User: An aspartate sits in a loop beside a patch of alanine-rich helix on my target, a DUF982 domain-containing protein from Mesorhizobium. How does this 94-residue minibinder meet that site?

Target: MHDRMFFTPVAVTVGAGHKRMIASLFDMHEFLTEFPPSRRRLSYGAAVKACEAARAGDISTEAARDALITFAVTAGVLWPAAQPAVSVKPVARGFGGYAA

Starting binder: PSLEEKLRGLVDEVTDMAFKKLAASEDGGNPAFIAIIAAHYETQLILKLAKVFKAEGVHDAAERDRLIKEYSALFLKKFKKRLPEHLKEVAARQ

In silico complex, binder last:
């Protein structure tokens, strides 16, 4: 298995507000595995499966990164979010024409 | 059914799933939530496309990436096209 790097790391909030950089599929796997079950909201399962699929070479590493961002937004852990001011931020990358 | 027919069918299936989710959700008229649902179901589509590629023997990585891009774009186009009708239904329930 080949661990693959994201073009741009994803910054997330962990623990008591600590910043964590998710720079690879390995980092993504570790982050999702450690994520508390009680906070696993919309897109968690899709993020886990996207990570698994990317590690298997079935989808691109960047597609898994997009799934991570979608999960992080829905769970309110995307940095530099105004925590706990969890807002549902649009994921513009996967939804063309949203702002229009 | 041909590969193309199977992939189009997945796009239609996932589009229907996305709008069922929006219709069932209290926030289904919220633009921020709508964008998250579009991204979530785009991911679901990509995973389903990958399963079909394995089943149909599409092994070339460049060809898989091309098809993913093409059918993901088709999903987003259909999602955007169907959205005004959904918003009218949400407004009628308010």
């Amino acid at each position: 298995m080949h661990d693959r790097m994201f073009f741009t790391p994803v910054a997330v909030t962990v623990g008591a507000g600590h910043k964590r950089m998710i720079a690879s599929l390995f980092d993504m796997h570790e982050f999702l595995t450690e994520f508390p079950p009680s906070r696993r909201r919309l897109s968690y399962g899709a993020a886990v499966k996207a990570c698994e699929a990317a590690r298997a070479g079935d989808i691109s590493t960047e597609a898994a990164r997009d799934a991570l961002i979608t999960f992080a937004v829905t769970a309110g852990v995307l940095w530099p979010a105004a925590q706990p001011a969890v807002s549902v931020k649009p994921v513009a990358r996967g939804f063309g024409g949203y702002a229009a | 059914p041909s590969l193309e027919e199977k992939l189009r069918g997945l796009v239609d299936e996932v589009t229907d799933m996305a709008f069922k989710k929006l219709a069932a959700s209290e926030d289904g008229g919220n633009p921020a939530f709508i964008a998250i649902i579009a991204a979530h179901y785009e991911t679901q589509l990509i995973l389903k496309l990958a399963k079909v590629f394995k089943a149909e023997g599409v092994h070339d990585a460049a060809e898989r990436d091309r098809l993913i891009k093409e059918y993901s774009a088709l999903f987003l186009k259909k999602f955007k096209k169907r959205l005004p009708e959904h918003l009218k239904e949400v407004a009628a329930r308010q």

Advisor: The structures and binding outcomes here are all computed, and none is measured. The binder mainly uses its second helix. Its Ile36 rests on target Val73 and Thr74, His40 on Leu42 and Ser43, Ile46 on Ile59, Leu47 on Lys49 and Ala50, and Ala32 on Val88. Binder Lys54 forms a salt bridge with that aspartate, Asp58, while Arg64, from helix 3, hydrogen-bonds to the backbone of target Gly57.

User: What happens if binder Leu49 goes to Asn?

Advisor: It ranks far worse than the start. This helix 2 leucine has no lasting contact with the target, and the variant cannot be placed on the target with confidence. The contacts do not explain the drop.

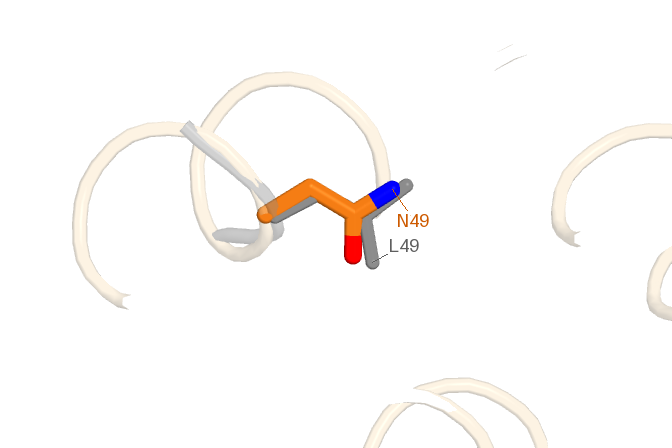
Binder Leu49 to Asn overlaid on the earlier pose, with the old side chain gray and the new one orange; target residues, blue in close-ups, are too distant to appear here. Throughout, dashed lines are the polar contacts of just the one model drawn; the text counts only contacts that most of the models share.

User: And Ala38 to Leu, in the same helix?

Advisor: That swap underperforms the start in silico. Binder Ala38 has no regular partner on the target, and with leucine no reliable pose emerges. The larger side chain may crowd its surroundings.

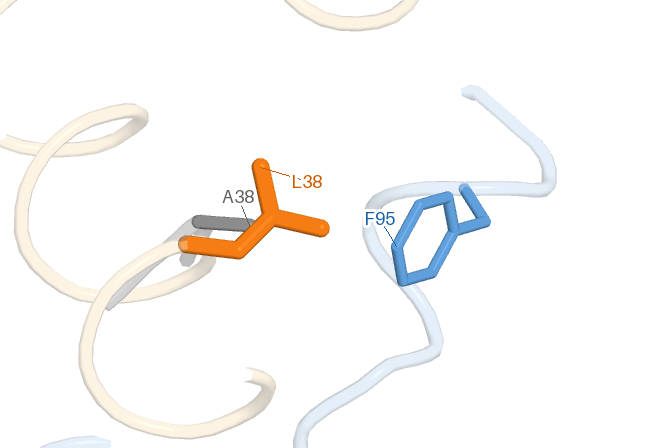
Binder Ala38 to Leu, with target Phe95.

User: What about Arg64 to His, in binder helix 3?

Advisor: It is predicted to weaken binding greatly. Arginine donates a hydrogen bond to the backbone of target Gly57, whereas the histidine variant has no dependable pose. Histidine is shorter and mostly uncharged, so it plausibly cannot stand in for arginine's long reach.

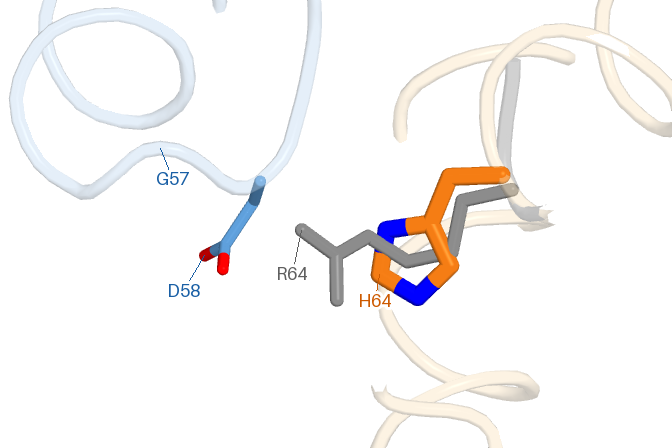
Binder Arg64 to His overlaid on the earlier pose, with target Gly57 and Asp58.

User: How does binder Glu42 to Asp fare?

Advisor: It ranks worse than the start. The glutamate, in helix 2, holds no consistent target contact, and the variant's placement is uncertain. Aspartate keeps the negative charge but is less suited to helices, which could contribute.

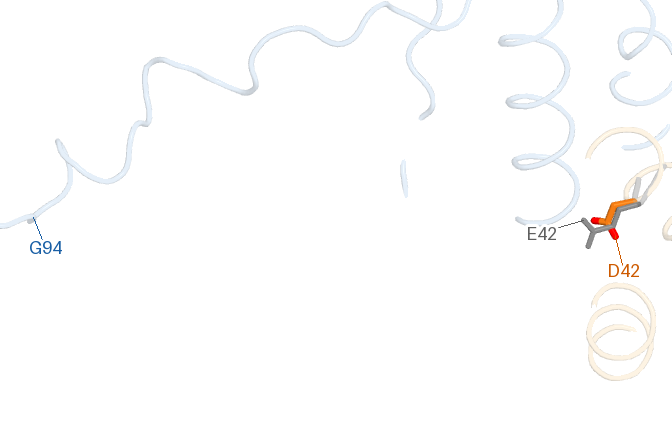
Binder Glu42 to Asp, with target Gly94.

User: Suppose the step is binder His40 to Val.

Advisor: Predicted binding becomes much weaker. From helix 2, His40 lies against target Leu42 and Ser43 and hydrogen-bonds to the serine. With valine, no convincing pose appears. Its short hydrocarbon side chain can make no hydrogen bond, suggesting that this target loop prefers a ring with a polar edge.

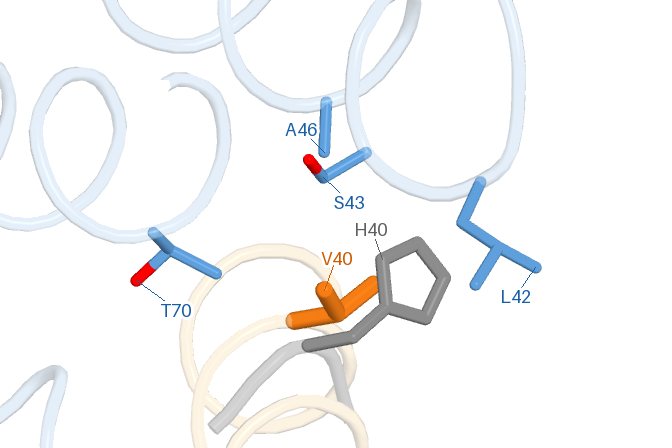
Binder His40 to Val, with target Leu42, Ser43, Ala46 and Thr70.

User: What do binder Leu47 to Tyr and Lys80 to Asn do together?

Advisor: The pair ranks far worse than the start. Binder Leu47 nestles against target Lys49 and Ala50, while Lys80, in helix 3, has no stable target partner. The variant lacks a trustworthy pose. Tyrosine may be too bulky against the target helix, but the effects of the two swaps cannot be separated.

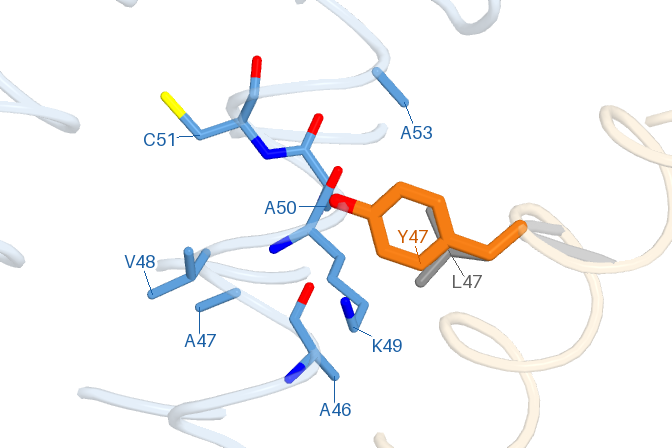
Binder Leu47 to Tyr overlaid on the earlier pose, with target residues including Ala46, Lys49, Ala50 and Ala53.

User: And the binder's own Ala50 to Asn?

Advisor: It underperforms badly in silico, leaving the start as the current lead. This helix 2 alanine just grazes target Asp58 and Ile59, and the asparagine variant cannot be positioned reliably. There may be little room for a larger, polar group beside that loop.

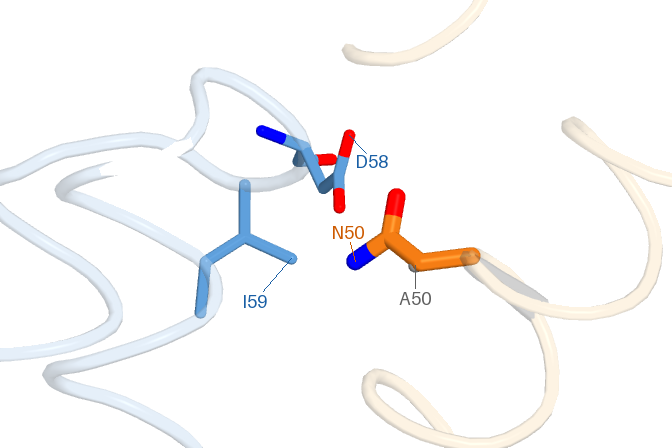
Binder Ala50 to Asn overlaid on the earlier pose, with target Asp58 and Ile59.

User: What comes of combining binder Glu42 to Lys with Leu49 to Asn?

Advisor: This ranks far better, and both swaps carry forward in the current lead. The pose shifts, and Lys42 brushes target Asp66, where glutamate had no lasting contact. Binder position 49 still has no regular partner.

Since Asn49 alone ranked far worse, the lysine makes the difference in that background. Trading a negative charge for a positive one near an aspartate is a plausible reason, although the contact is slight. Lys42 is not tested with Leu49, so whether Asn49 adds anything is unknown.

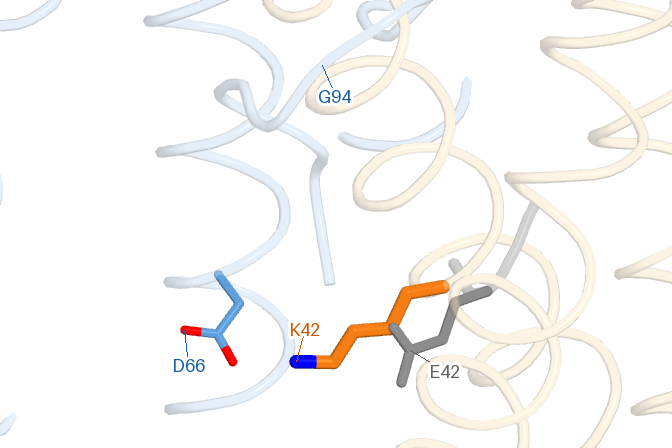
Binder Glu42 to Lys, with target Asp66 and Gly94.

User: From there, what about Ile68 to Asn, in binder helix 3?

Advisor: It is predicted to strengthen binding and joins the current lead. Isoleucine only skims target Ile59, and asparagine keeps no persistent contact. The binder settles differently, however: its Thr43 now meets target Ala67 and its Ile46 gains target Ala63, while its Leu47 leaves target Ala50. The benefit may be indirect, through better seating of helix 2.

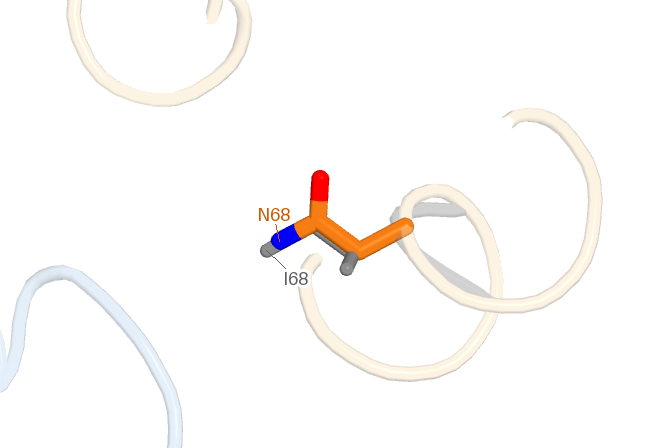
Binder Ile68 to Asn, with the old binder overlaid on the new pose and no target residue near enough to draw.

User: How about binder Asp27 to Tyr with Ile46 to Phe?

Advisor: Together they rank far worse than the current lead. Loop position 27 loses its faint contact with target Phe95. Binder Ile46 spans target Ile59 and Ala63, but phenylalanine retains only Ala63. The pose moves, pressing binder Ala50 against target Asp58. A flat ring may fit less well than branched isoleucine, though either swap could be responsible.

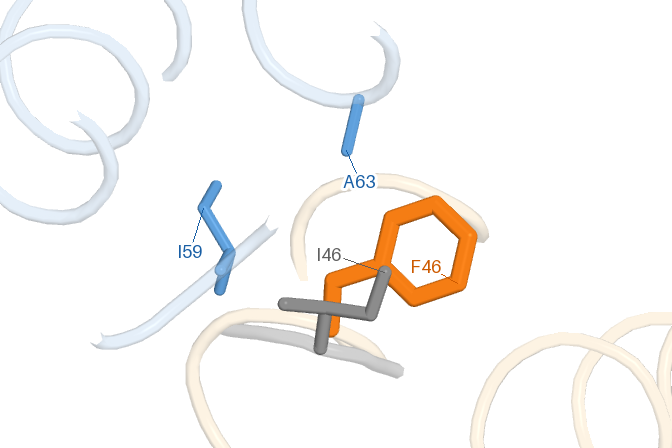
Binder Ile46 to Phe, with target Ile59 and Ala63.

User: What does binder Ala50 to Gly do?

Advisor: It is predicted to weaken binding. The light contact with target Asp58 and Ile59 disappears and the binder shifts, its Arg64 trading the Gly57 backbone hydrogen bond for a salt bridge with Asp58. Taken with the asparagine result, this suggests that alanine is small enough to fit while supporting the helix better than either replacement.

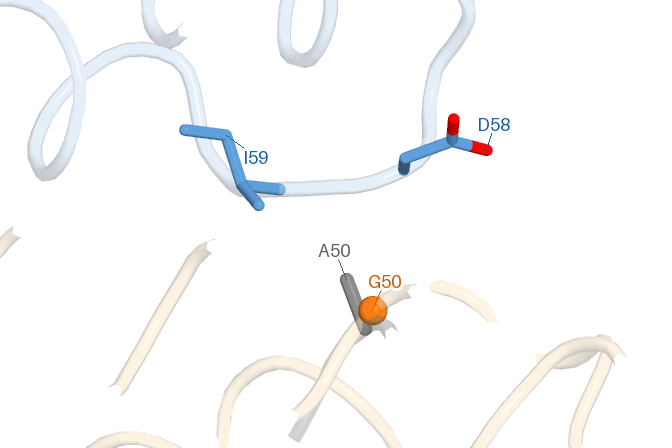
Binder Ala50 to Gly, with target Asp58 and Ile59.

User: And Glu26 to Pro, in a binder loop?

Advisor: It ranks about level with the current lead and is not kept. Neither residue engages the target consistently. Proline restricts the backbone, which this loop seems to tolerate.

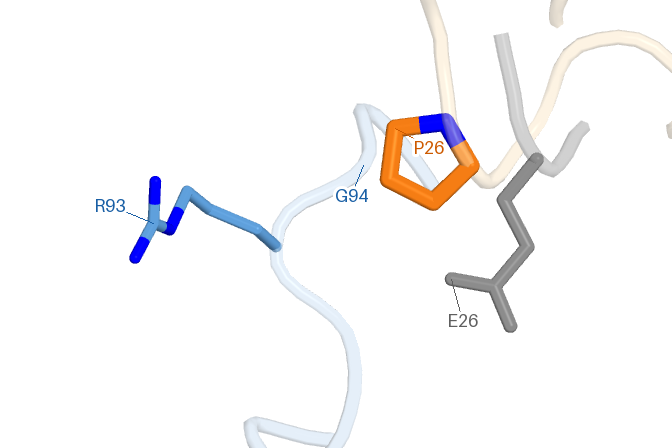
Binder Glu26 to Pro, with target Arg93 and Gly94.

User: How does Phe33 to Gln, early in binder helix 2, compare?

Advisor: Predicted binding is essentially unchanged, so the current lead stands. Neither the aromatic ring nor the polar amide has a lasting target contact, which may be why such different side chains score alike.

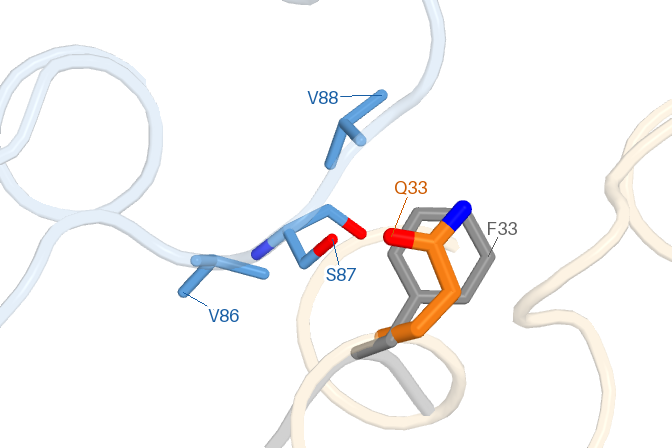
Binder Phe33 to Gln, with target Val86, Ser87 and Val88.

User: What if a step pairs binder Ala32 to Asn with Ala62 to Lys?

Advisor: It performs about the same in silico, and neither swap is retained. The pose moves, but these positions, in helices 2 and 3, have no stable target contact before or after. The starting contact between binder Ala32 and target Val88 is already absent in the current lead.

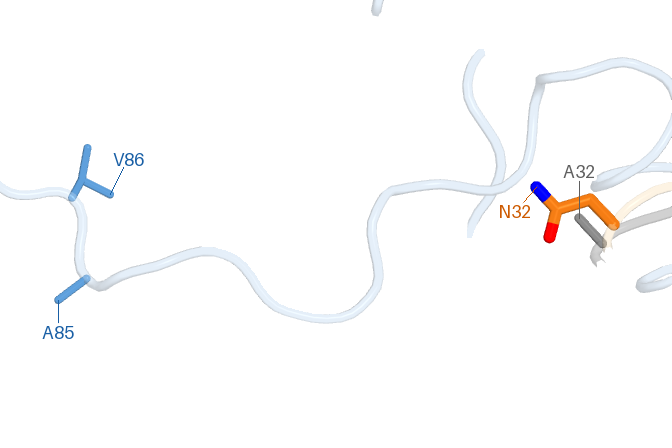
Binder Ala32 to Asn, with target Ala85 and Val86.

User: And binder Leu47 to Trp with Arg64 to Tyr?

Advisor: That combination is predicted to weaken binding sharply. In the current lead, Leu47 leans on target Lys49 and Arg64 bonds to the backbone of target Gly57. With both aromatics, no credible pose is found. Tryptophan may crowd the target helix, and tyrosine lacks arginine's flexible, charged tip, but this step isolates neither effect.

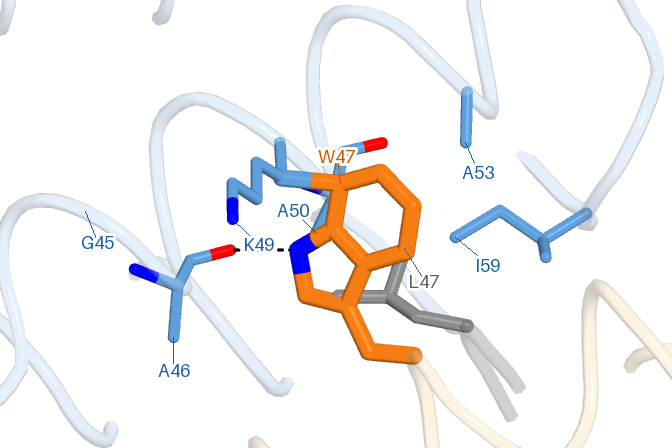
Binder Leu47 to Trp, with target residues including Lys49, Ala50, Ala53 and Ile59.

User: What about Ile37 to Trp plus Thr43 to Leu, both in binder helix 2?

Advisor: They underperform the current lead by a wide margin in silico. Position 37 gives up a glancing contact with target Leu42, while Leu43 reaches target Ala46 as well as Ala67. As the pose changes, binder Ala39 loses target Thr70 and binder Ile46 loses target Ala63. Added bulk from either swap may lever the helix out of place.

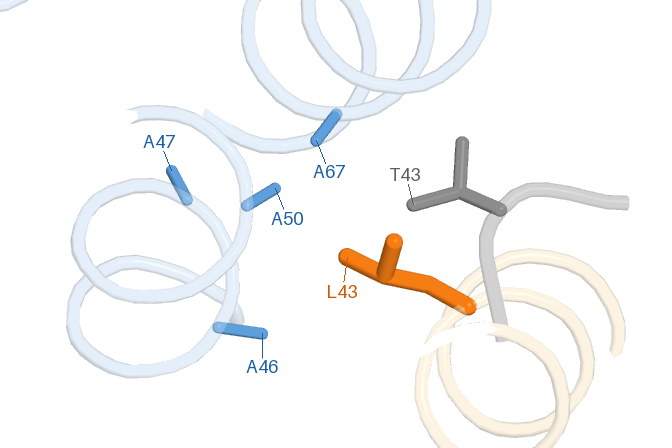
Binder Thr43 to Leu, with target Ala46, Ala47, Ala50 and Ala67.

User: How does binder Thr43 to Ile do by itself?

Advisor: It ranks about the same, so threonine stays. Isoleucine keeps target Ala67 and adds Asp66, and binder Leu47 regains target Ala50. Both side chains branch close to the backbone, so shape may matter more here than the hydroxyl. Extra contacts do not necessarily improve a ranking.

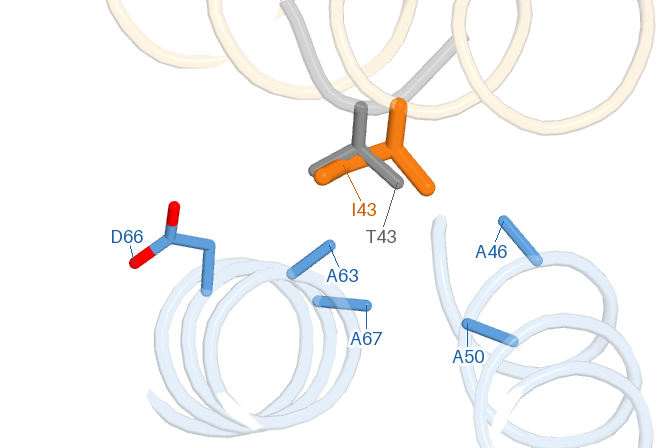
Binder Thr43 to Ile, with target residues including Ala63, Asp66 and Ala67.

User: Which design ranks best overall?

Advisor: The one carrying Glu42 to Lys, Leu49 to Asn and Ile68 to Asn. It ranks far better than the start, and its interface is predicted with confidence.

Final binder: PSLEEKLRGLVDEVTDMAFKKLAASEDGGNPAFIAIIAAHYKTQLILKNAKVFKAEGVHDAAERDRLNKEYSALFLKKFKKRLPEHLKEVAARQ

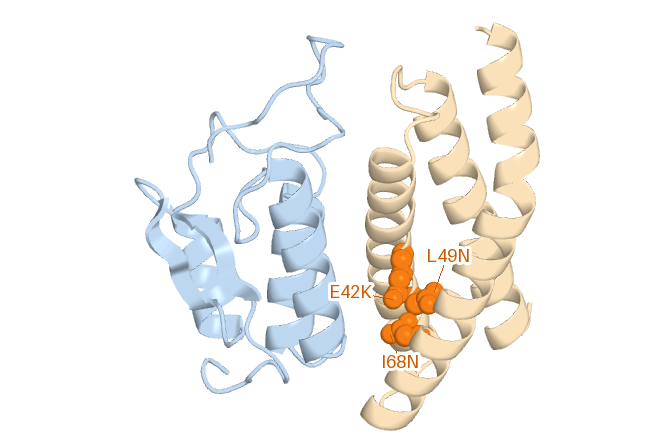
The whole final complex, with the target pale blue, the binder pale orange and the side chains that differ from the start as orange spheres.

User: So what does this target want from a binder?

Advisor: The predictions favor a helix that lays small and medium side chains against the target: binder Ile36 on target Val73, Ala39 on Thr70, threonine or isoleucine at 43 on Ala67, Ile46 across Ile59 and Ala63, and Leu47 along Lys49. Polar contacts accompany that strip, with binder His40 hydrogen-bonding to target Ser43, Lys54 pairing with Asp58, and Arg64 reaching the Gly57 backbone. Binder positions 36, 39 and 54 are never varied, so their roles rest on the modelled structure alone.

At the margins, the predictions prefer lysine at binder position 42, near target Asp66, at least alongside Asn49. They also prefer asparagine to isoleucine at 68, and alanine at 50. They disfavor valine at 40, histidine at 64, leucine at 38 and aspartate at 42. Aromatic rings at binder positions 37, 46 and 47 also look best avoided, although each appears only together with another swap.